The target is a DUF77 domain protein from Campylobacterales, with the sequence: MSVIMELCVFSISGSLSKSKEVKAILQAFDKRGIKYELNPMGTCVECKNMKKATKILRLASKSIDAQRFYIVAKFDCYKGRKKSMQDKVKSVKDDLSNISEGS

The starting design is an 83-residue minibinder, with the sequence: NDNDDEEIDFLMFLEPNMTPEAGRAAAARLRARLRRLISEGIVRIRSGPGGSPDSYRIFVSARLSTNRQLPEVLRAVLAAVDA

The site comprises a target β-strand, running from R68 to Y78, and a neighbouring helix that carries M50, K51, T54, L57 and R58. The binder's first strand pairs with the target strand through the backbones of binder residues D9, L11, F13 and E15. Between these, F10, M12 and L14 meet a hydrophobic surface made of target L57, I71 and F75. The binder's second helix lays P71, L74 and L78 against the target helix.

All structures and changes in binding described here are predictions rather than measurements. Each candidate is built on and compared with the reference, the best design so far, which at first is the starting design.

L11V, in the binder's first strand, scores level with the reference and is not kept. Valine preserves the backbone hydrogen bonds to target I71 and A73, while the side-chain contact moves from target V72 to Y70. One contact appears to stand in for the other.

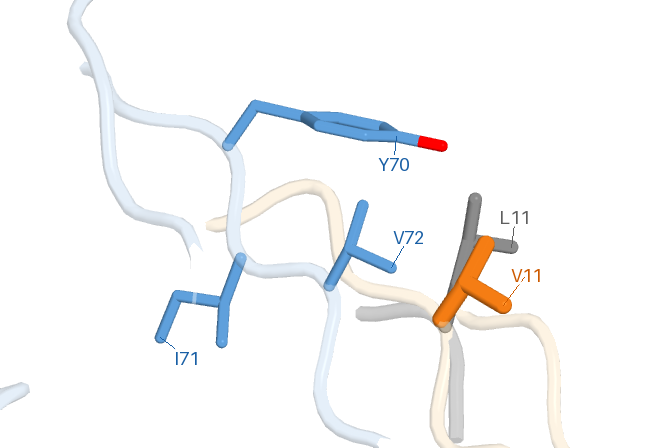
L11V beside target Y70, I71 and V72, with the old side chain in gray, the new one in orange and target residues in blue. Each close-up shows one of several predicted models, with close polar atoms joined by dashes; only those that persist from model to model count as bonds in the text.

With M12L, one position along, computed binding goes down. Methionine rests against target F75, whereas the leucine candidate cannot be placed reliably. Both residues are hydrophobic, so the reach and flexibility of the unbranched methionine may be what matters.

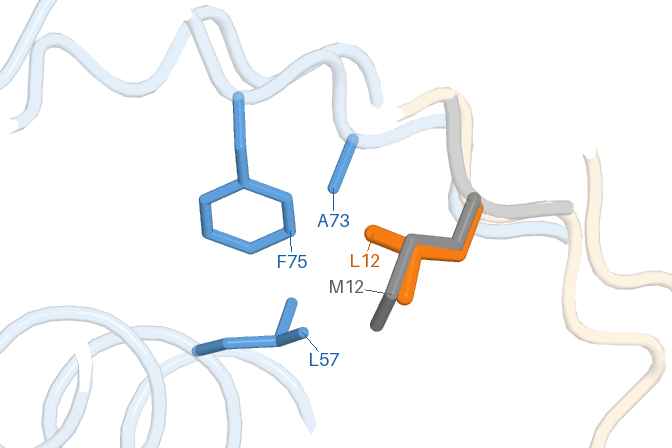
M12L with target L57, A73 and F75.

M12W/V77I scores far below the reference. Before the change, binder M12 contacts target F75, and V77 in the second helix grazes target M50. Afterwards the arrangement of the complex is uncertain. Tryptophan could be too bulky here, but its effect cannot be separated from that of the isoleucine.

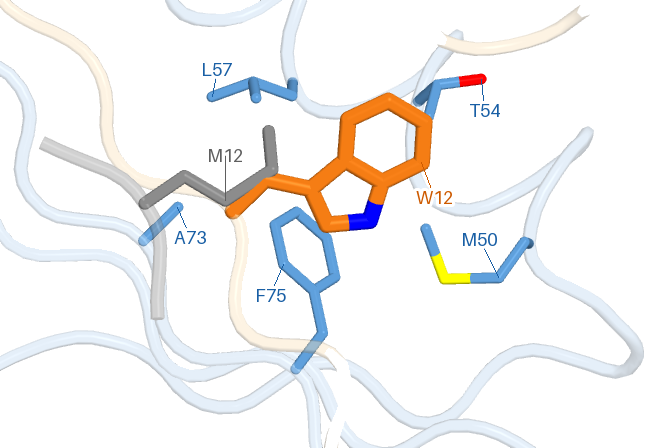
M12W laid onto the reference pose, with target M50, T54, L57, A73 and F75.

D9L/M12R is predicted to destabilize the complex severely. Binder D9 lies against target Y70 and gives it a hydrogen bond that a leucine side chain cannot make, while arginine brings a charge to the position facing target F75. Either could be costly, and there is no dependable model of this candidate to distinguish them.

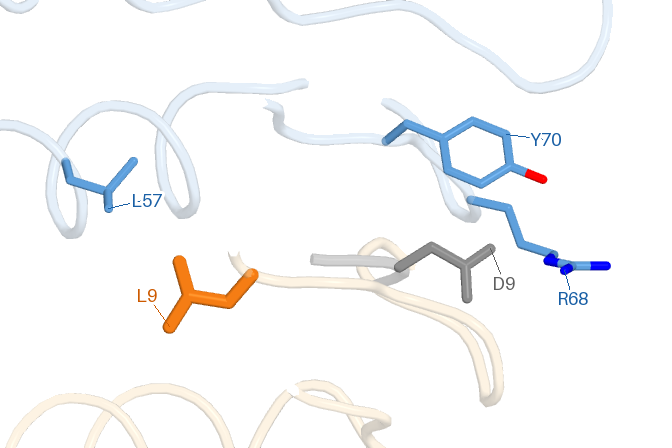
D9L laid onto the reference pose, with target L57, R68 and Y70.

Computed binding falls sharply with L74H, in the second helix. Leucine sits against target T54 and L57, and with histidine the binder finds no well-defined placement. A polar ring is probably a poor substitute for an aliphatic side chain between the two helices. The starting design remains the reference.

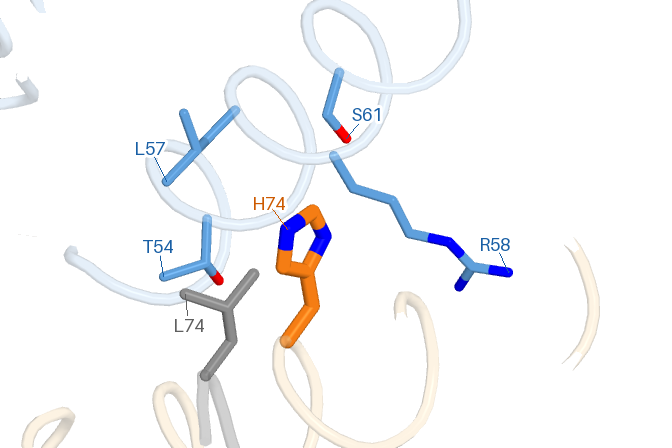
L74H with target T54, L57, R58 and S61.

P16I, late in the first strand, scores above the reference and is carried forward. Proline only brushes target C77, whereas isoleucine settles against target F75. The strand pairing also slides by two residues, so that binder F13 now bonds to the backbone of target I71 and binder D9 no longer does. Binder F10 exchanges target L57 for F69. Isoleucine favors β-structure and has the backbone NH that proline lacks, which may help this end of the strand lie along the target.

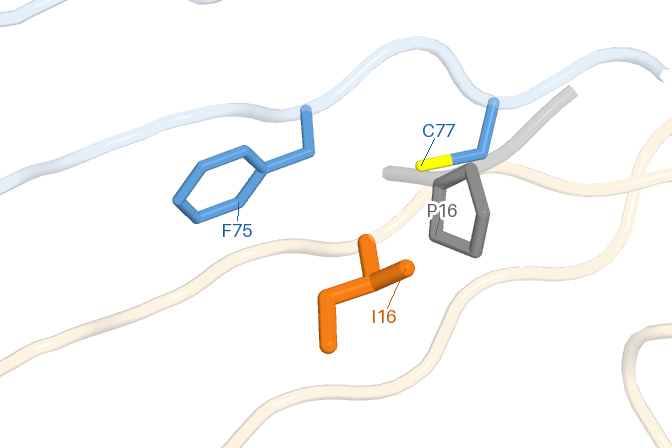
P16I with target F75 and C77, the old binder laid onto the new pose.

N17S/L74F scores below this new reference. Serine keeps the backbone pairing with target F75 and C77 and adds a contact with Y78, but loses the asparagine's additional hydrogen bond to the F75 backbone. Phenylalanine touches target L57 and R58, just as leucine does in this pose. The lost bond, the larger ring or both could be responsible.

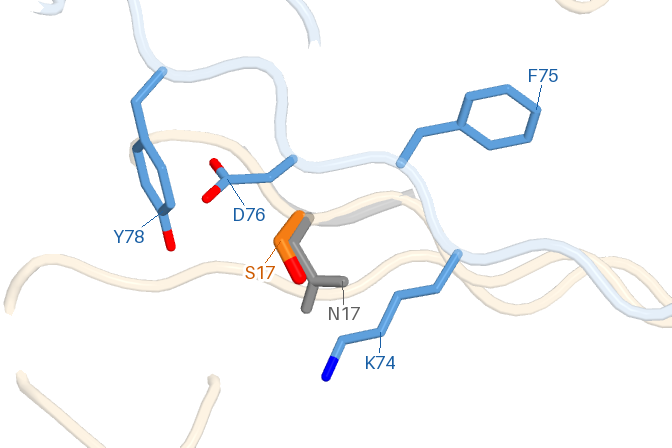
N17S with target K74, F75, D76 and Y78.

E15D leaves computed binding essentially unchanged and is not adopted. The shorter acidic residue retains the strand's backbone bonds to target A73 and F75 and still lies against K74. Binder D9 gains a backbone bond to target F69, without evident benefit. The extra length of glutamate seems unnecessary here.

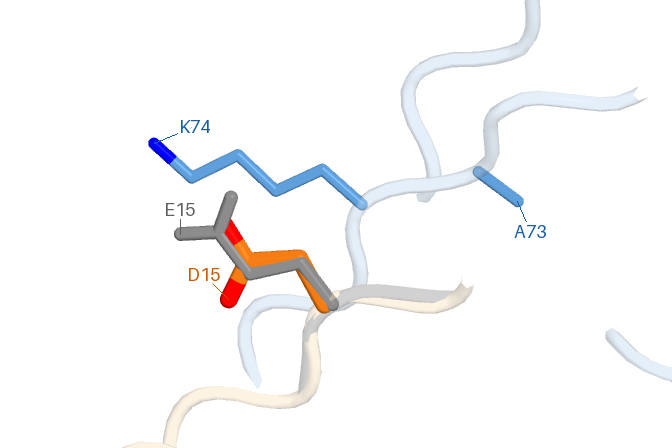
E15D next to target A73 and K74.

N1D, at the binder's amino terminus, is predicted neither to stabilize nor to destabilize the complex. Asparagine makes only glancing contact with target K62, and aspartate has no persistent partner, as fits a loop position at the fringe of the interface. The reference stays as it is.

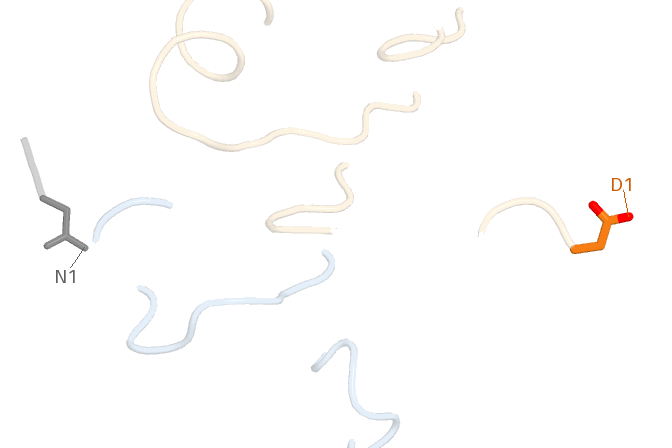
N1D with the old binder laid onto the new pose and no target residue near enough to be drawn.

V81E, near the end of the second helix, lowers computed binding and is set aside. Both side chains contact target M50, so the difference probably lies in their chemistry. Valine offers the methionine a nonpolar surface, whereas glutamate brings a carboxylate that is costly to shield from water.

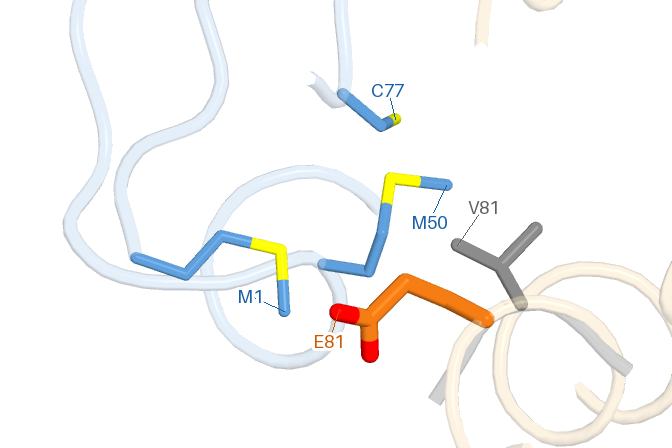
V81E among target M1, M50 and C77.

F13L/P71D is predicted to stabilize the complex and becomes the reference. In the second helix, aspartate keeps the proline's contact with target R58 and adds a salt bridge to it. The strand returns to its initial pairing, with binder L13 bonded to the backbone of target A73 and F75 and its side chain against K74. Binder I8 regains target F69 and I71, although binder F10 loses F69. The new charge pair is a plausible source of the gain, but neither replacement is tested alone.

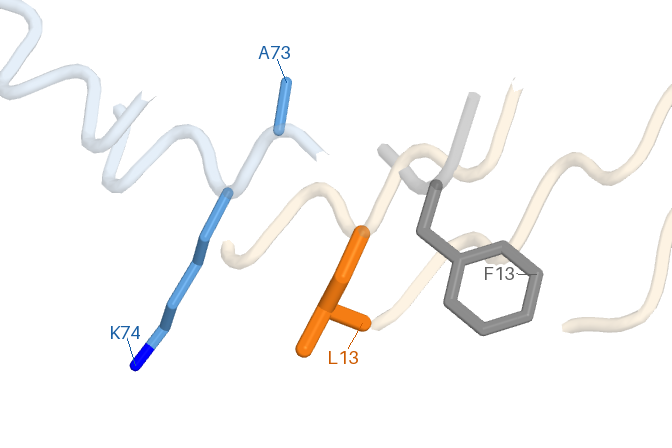
F13L with target A73 and K74, the old binder laid onto the new pose.

With L78A, computed binding goes up, and the replacement is retained. Alanine reaches the same target residues as leucine, M50 and K51. Binder D82 gains a hydrogen bond to the backbone of target M50, and binder L70 moves from target L57 to I71, while the salt bridge between binder D9 and target R68 is lost. A smaller side chain may let the end of the binder helix sit closer to the start of the target helix.

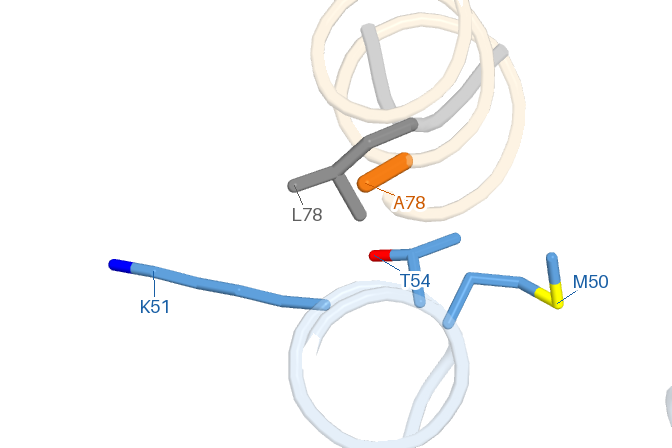
L78A facing target M50, K51 and T54.

N67V/L70D, in the second helix, scores on a par with the reference and is not kept. Asparagine has no steady partner, and valine merely skims target R58. Aspartate trades the leucine's hydrophobic contact with target I71 for a salt bridge to R58 and a hydrogen bond to S61. The pose shifts, and binder E7 loses its backbone bonds to target Q67 and F69, so gains and losses may cancel.

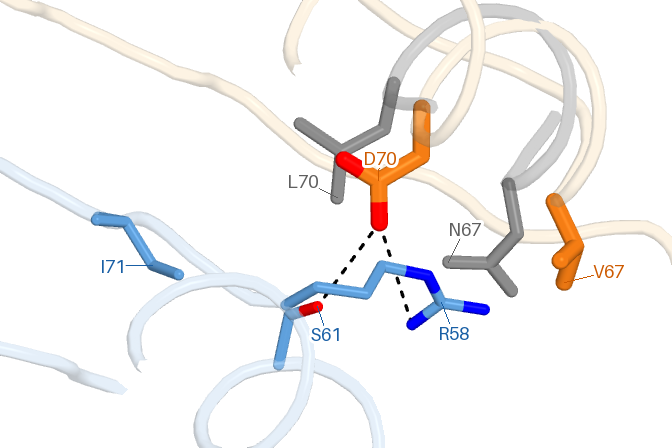
N67V/L70D with target R58, S61 and I71.

A78M brings a large drop in computed binding. Whereas alanine sits at target M50 and K51, methionine lies further along the target helix, against T54, K55 and R58. The binder moves, and the backbone pairing near the start of its first strand rearranges. Together with the comparison of leucine and alanine, this suggests that there is little room at binder position 78, and alanine stays.

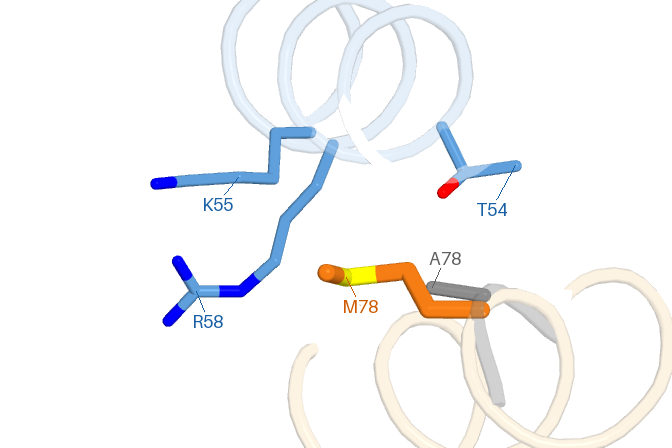
A78M with target T54, K55 and R58, the old binder laid onto the new pose.

D82A is predicted to destabilize the complex. Aspartate touches target N49 and M50 and hydrogen-bonds to the backbone of M50 and K51. Alanine remains beside those last two residues but loses the bonds, and the pose changes. The first turn of a helix exposes backbone NH groups, so the aspartate, which is retained, probably serves as a cap for the target helix.

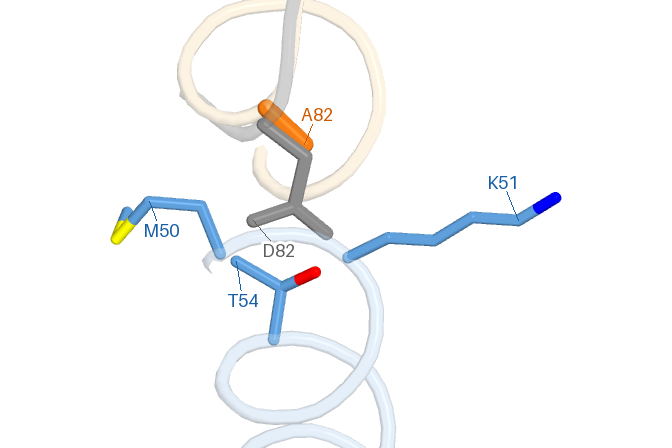
D82A with target M50, K51 and T54, the old binder laid onto the new pose.

Computed binding holds steady with L11F, and the reference is unchanged. Phenylalanine reproduces the leucine's backbone bonds to target I71 and A73 and its contact with V72, although binder I16 and M18 lose touch with target K79. As with valine earlier, the backbone seems to count for more here than the size of the side chain.

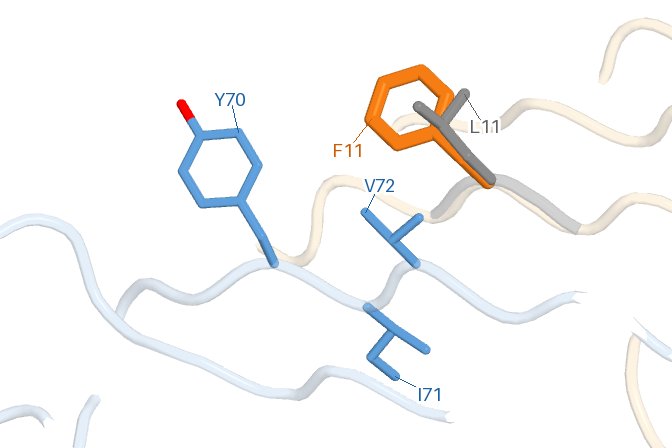
L11F alongside target Y70, I71 and V72.

L14S scores about the same as the reference and is not carried forward. Leucine contacts target M50 and F75, whereas serine scarcely reaches A73. As the binder shifts, its I16 takes up the contact with target F75 and its E15 engages target A73 and K74, which may compensate for the missing leucine.

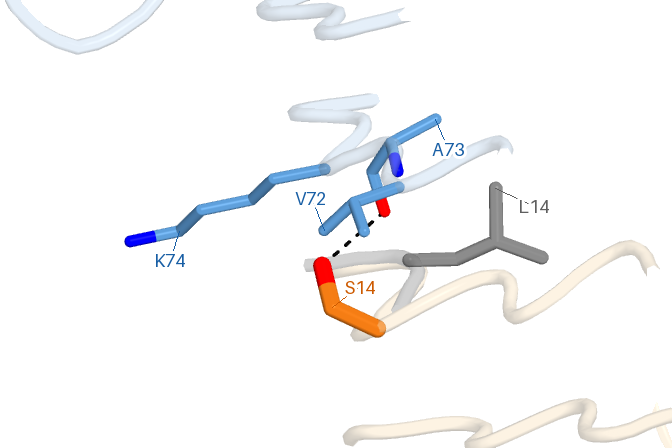
L14S with target V72, A73 and K74, the old binder laid onto the new pose.

F10A raises computed binding, and this candidate becomes the reference. Phenylalanine lies against target I71, while alanine meets target F69 as the strand again slides by two residues. Binder D9 and L11 gain backbone bonds to target Q67 and F69, respectively, replacing those made by binder E7. Removing the ring may ease the fit in this alignment. The shift alone does not explain the gain, since similar shifts occur in candidates that score lower.

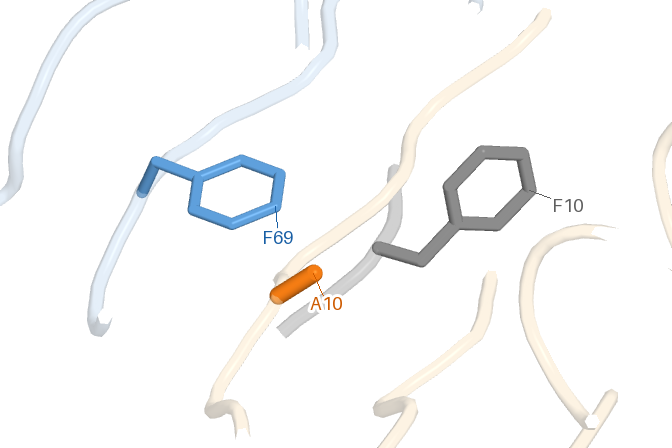
F10A with target F69, the old binder laid onto the new pose.

L13K/M18F makes no appreciable difference to computed binding and is not adopted. Lysine keeps the leucine's backbone bonds to target I71 and A73. Phenylalanine rests on target C77, where methionine makes only marginal contact with C77 and Y78. Binder V77 gains a contact with target T54 and binder T19 loses one with target Y78, in what appears to be an even exchange.

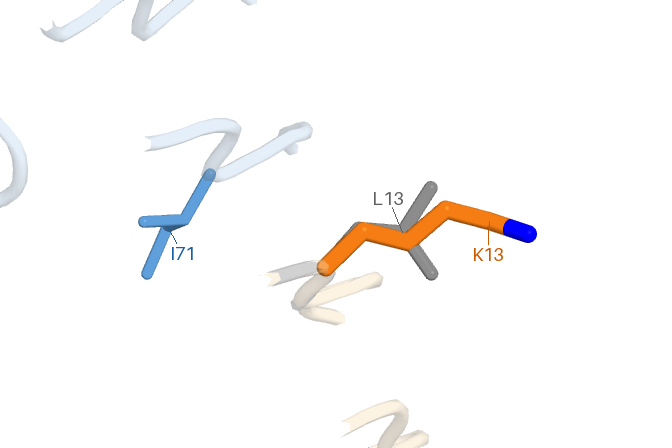
L13K beside target I71.

The best design overall carries F10A/F13L/P16I/P71D/L78A. It scores far above the starting design, and its interface is predicted with confidence. Its sequence is: NDNDDEEIDALMLLEINMTPEAGRAAAARLRARLRRLISEGIVRIRSGPGGSPDSYRIFVSARLSTNRQLDEVLRAVAAAVDA

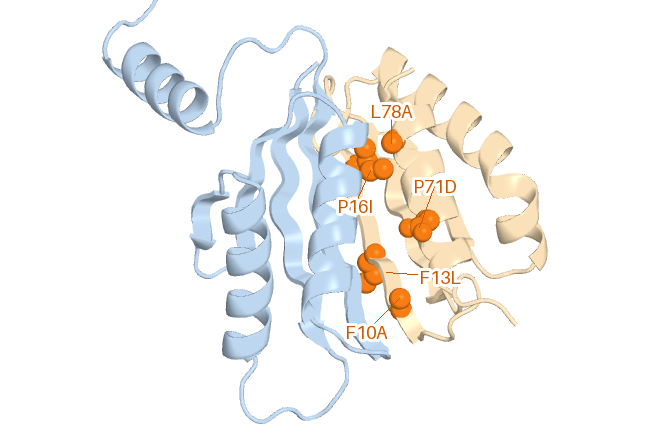
The whole final complex, with the target in pale blue, the binder in pale orange and the side chains that differ from the start as orange spheres.

Against this target, the predictions favor a binder strand that pairs with the target backbone from Q67 to C77, here through binder positions 9, 11, 13, 15 and 17. Several of these side chains can vary: valine or phenylalanine is tolerated at 11, aspartate at 15, and lysine at 13 when accompanied by M18F. The other face of the strand meets target F69, I71 and F75 and is more selective. It does best with a small residue at binder position 10, methionine at 12 and isoleucine rather than proline at 16, although position 14 accepts serine.

On the binder helix, the predictions favor leucine at 74 against target T54 and R58, alanine at 78 against target M50 and K51, and nonpolar valine at 81 against target M50. Acidic residues flank this patch, with binder D82 bonding to the start of the target helix and binder D71, introduced together with L13, pairing with target R58. The changes to avoid in the binder are replacing M12, placing histidine at 74, adding bulk at 78, putting a negative charge at 81 and removing the carboxylate at 82.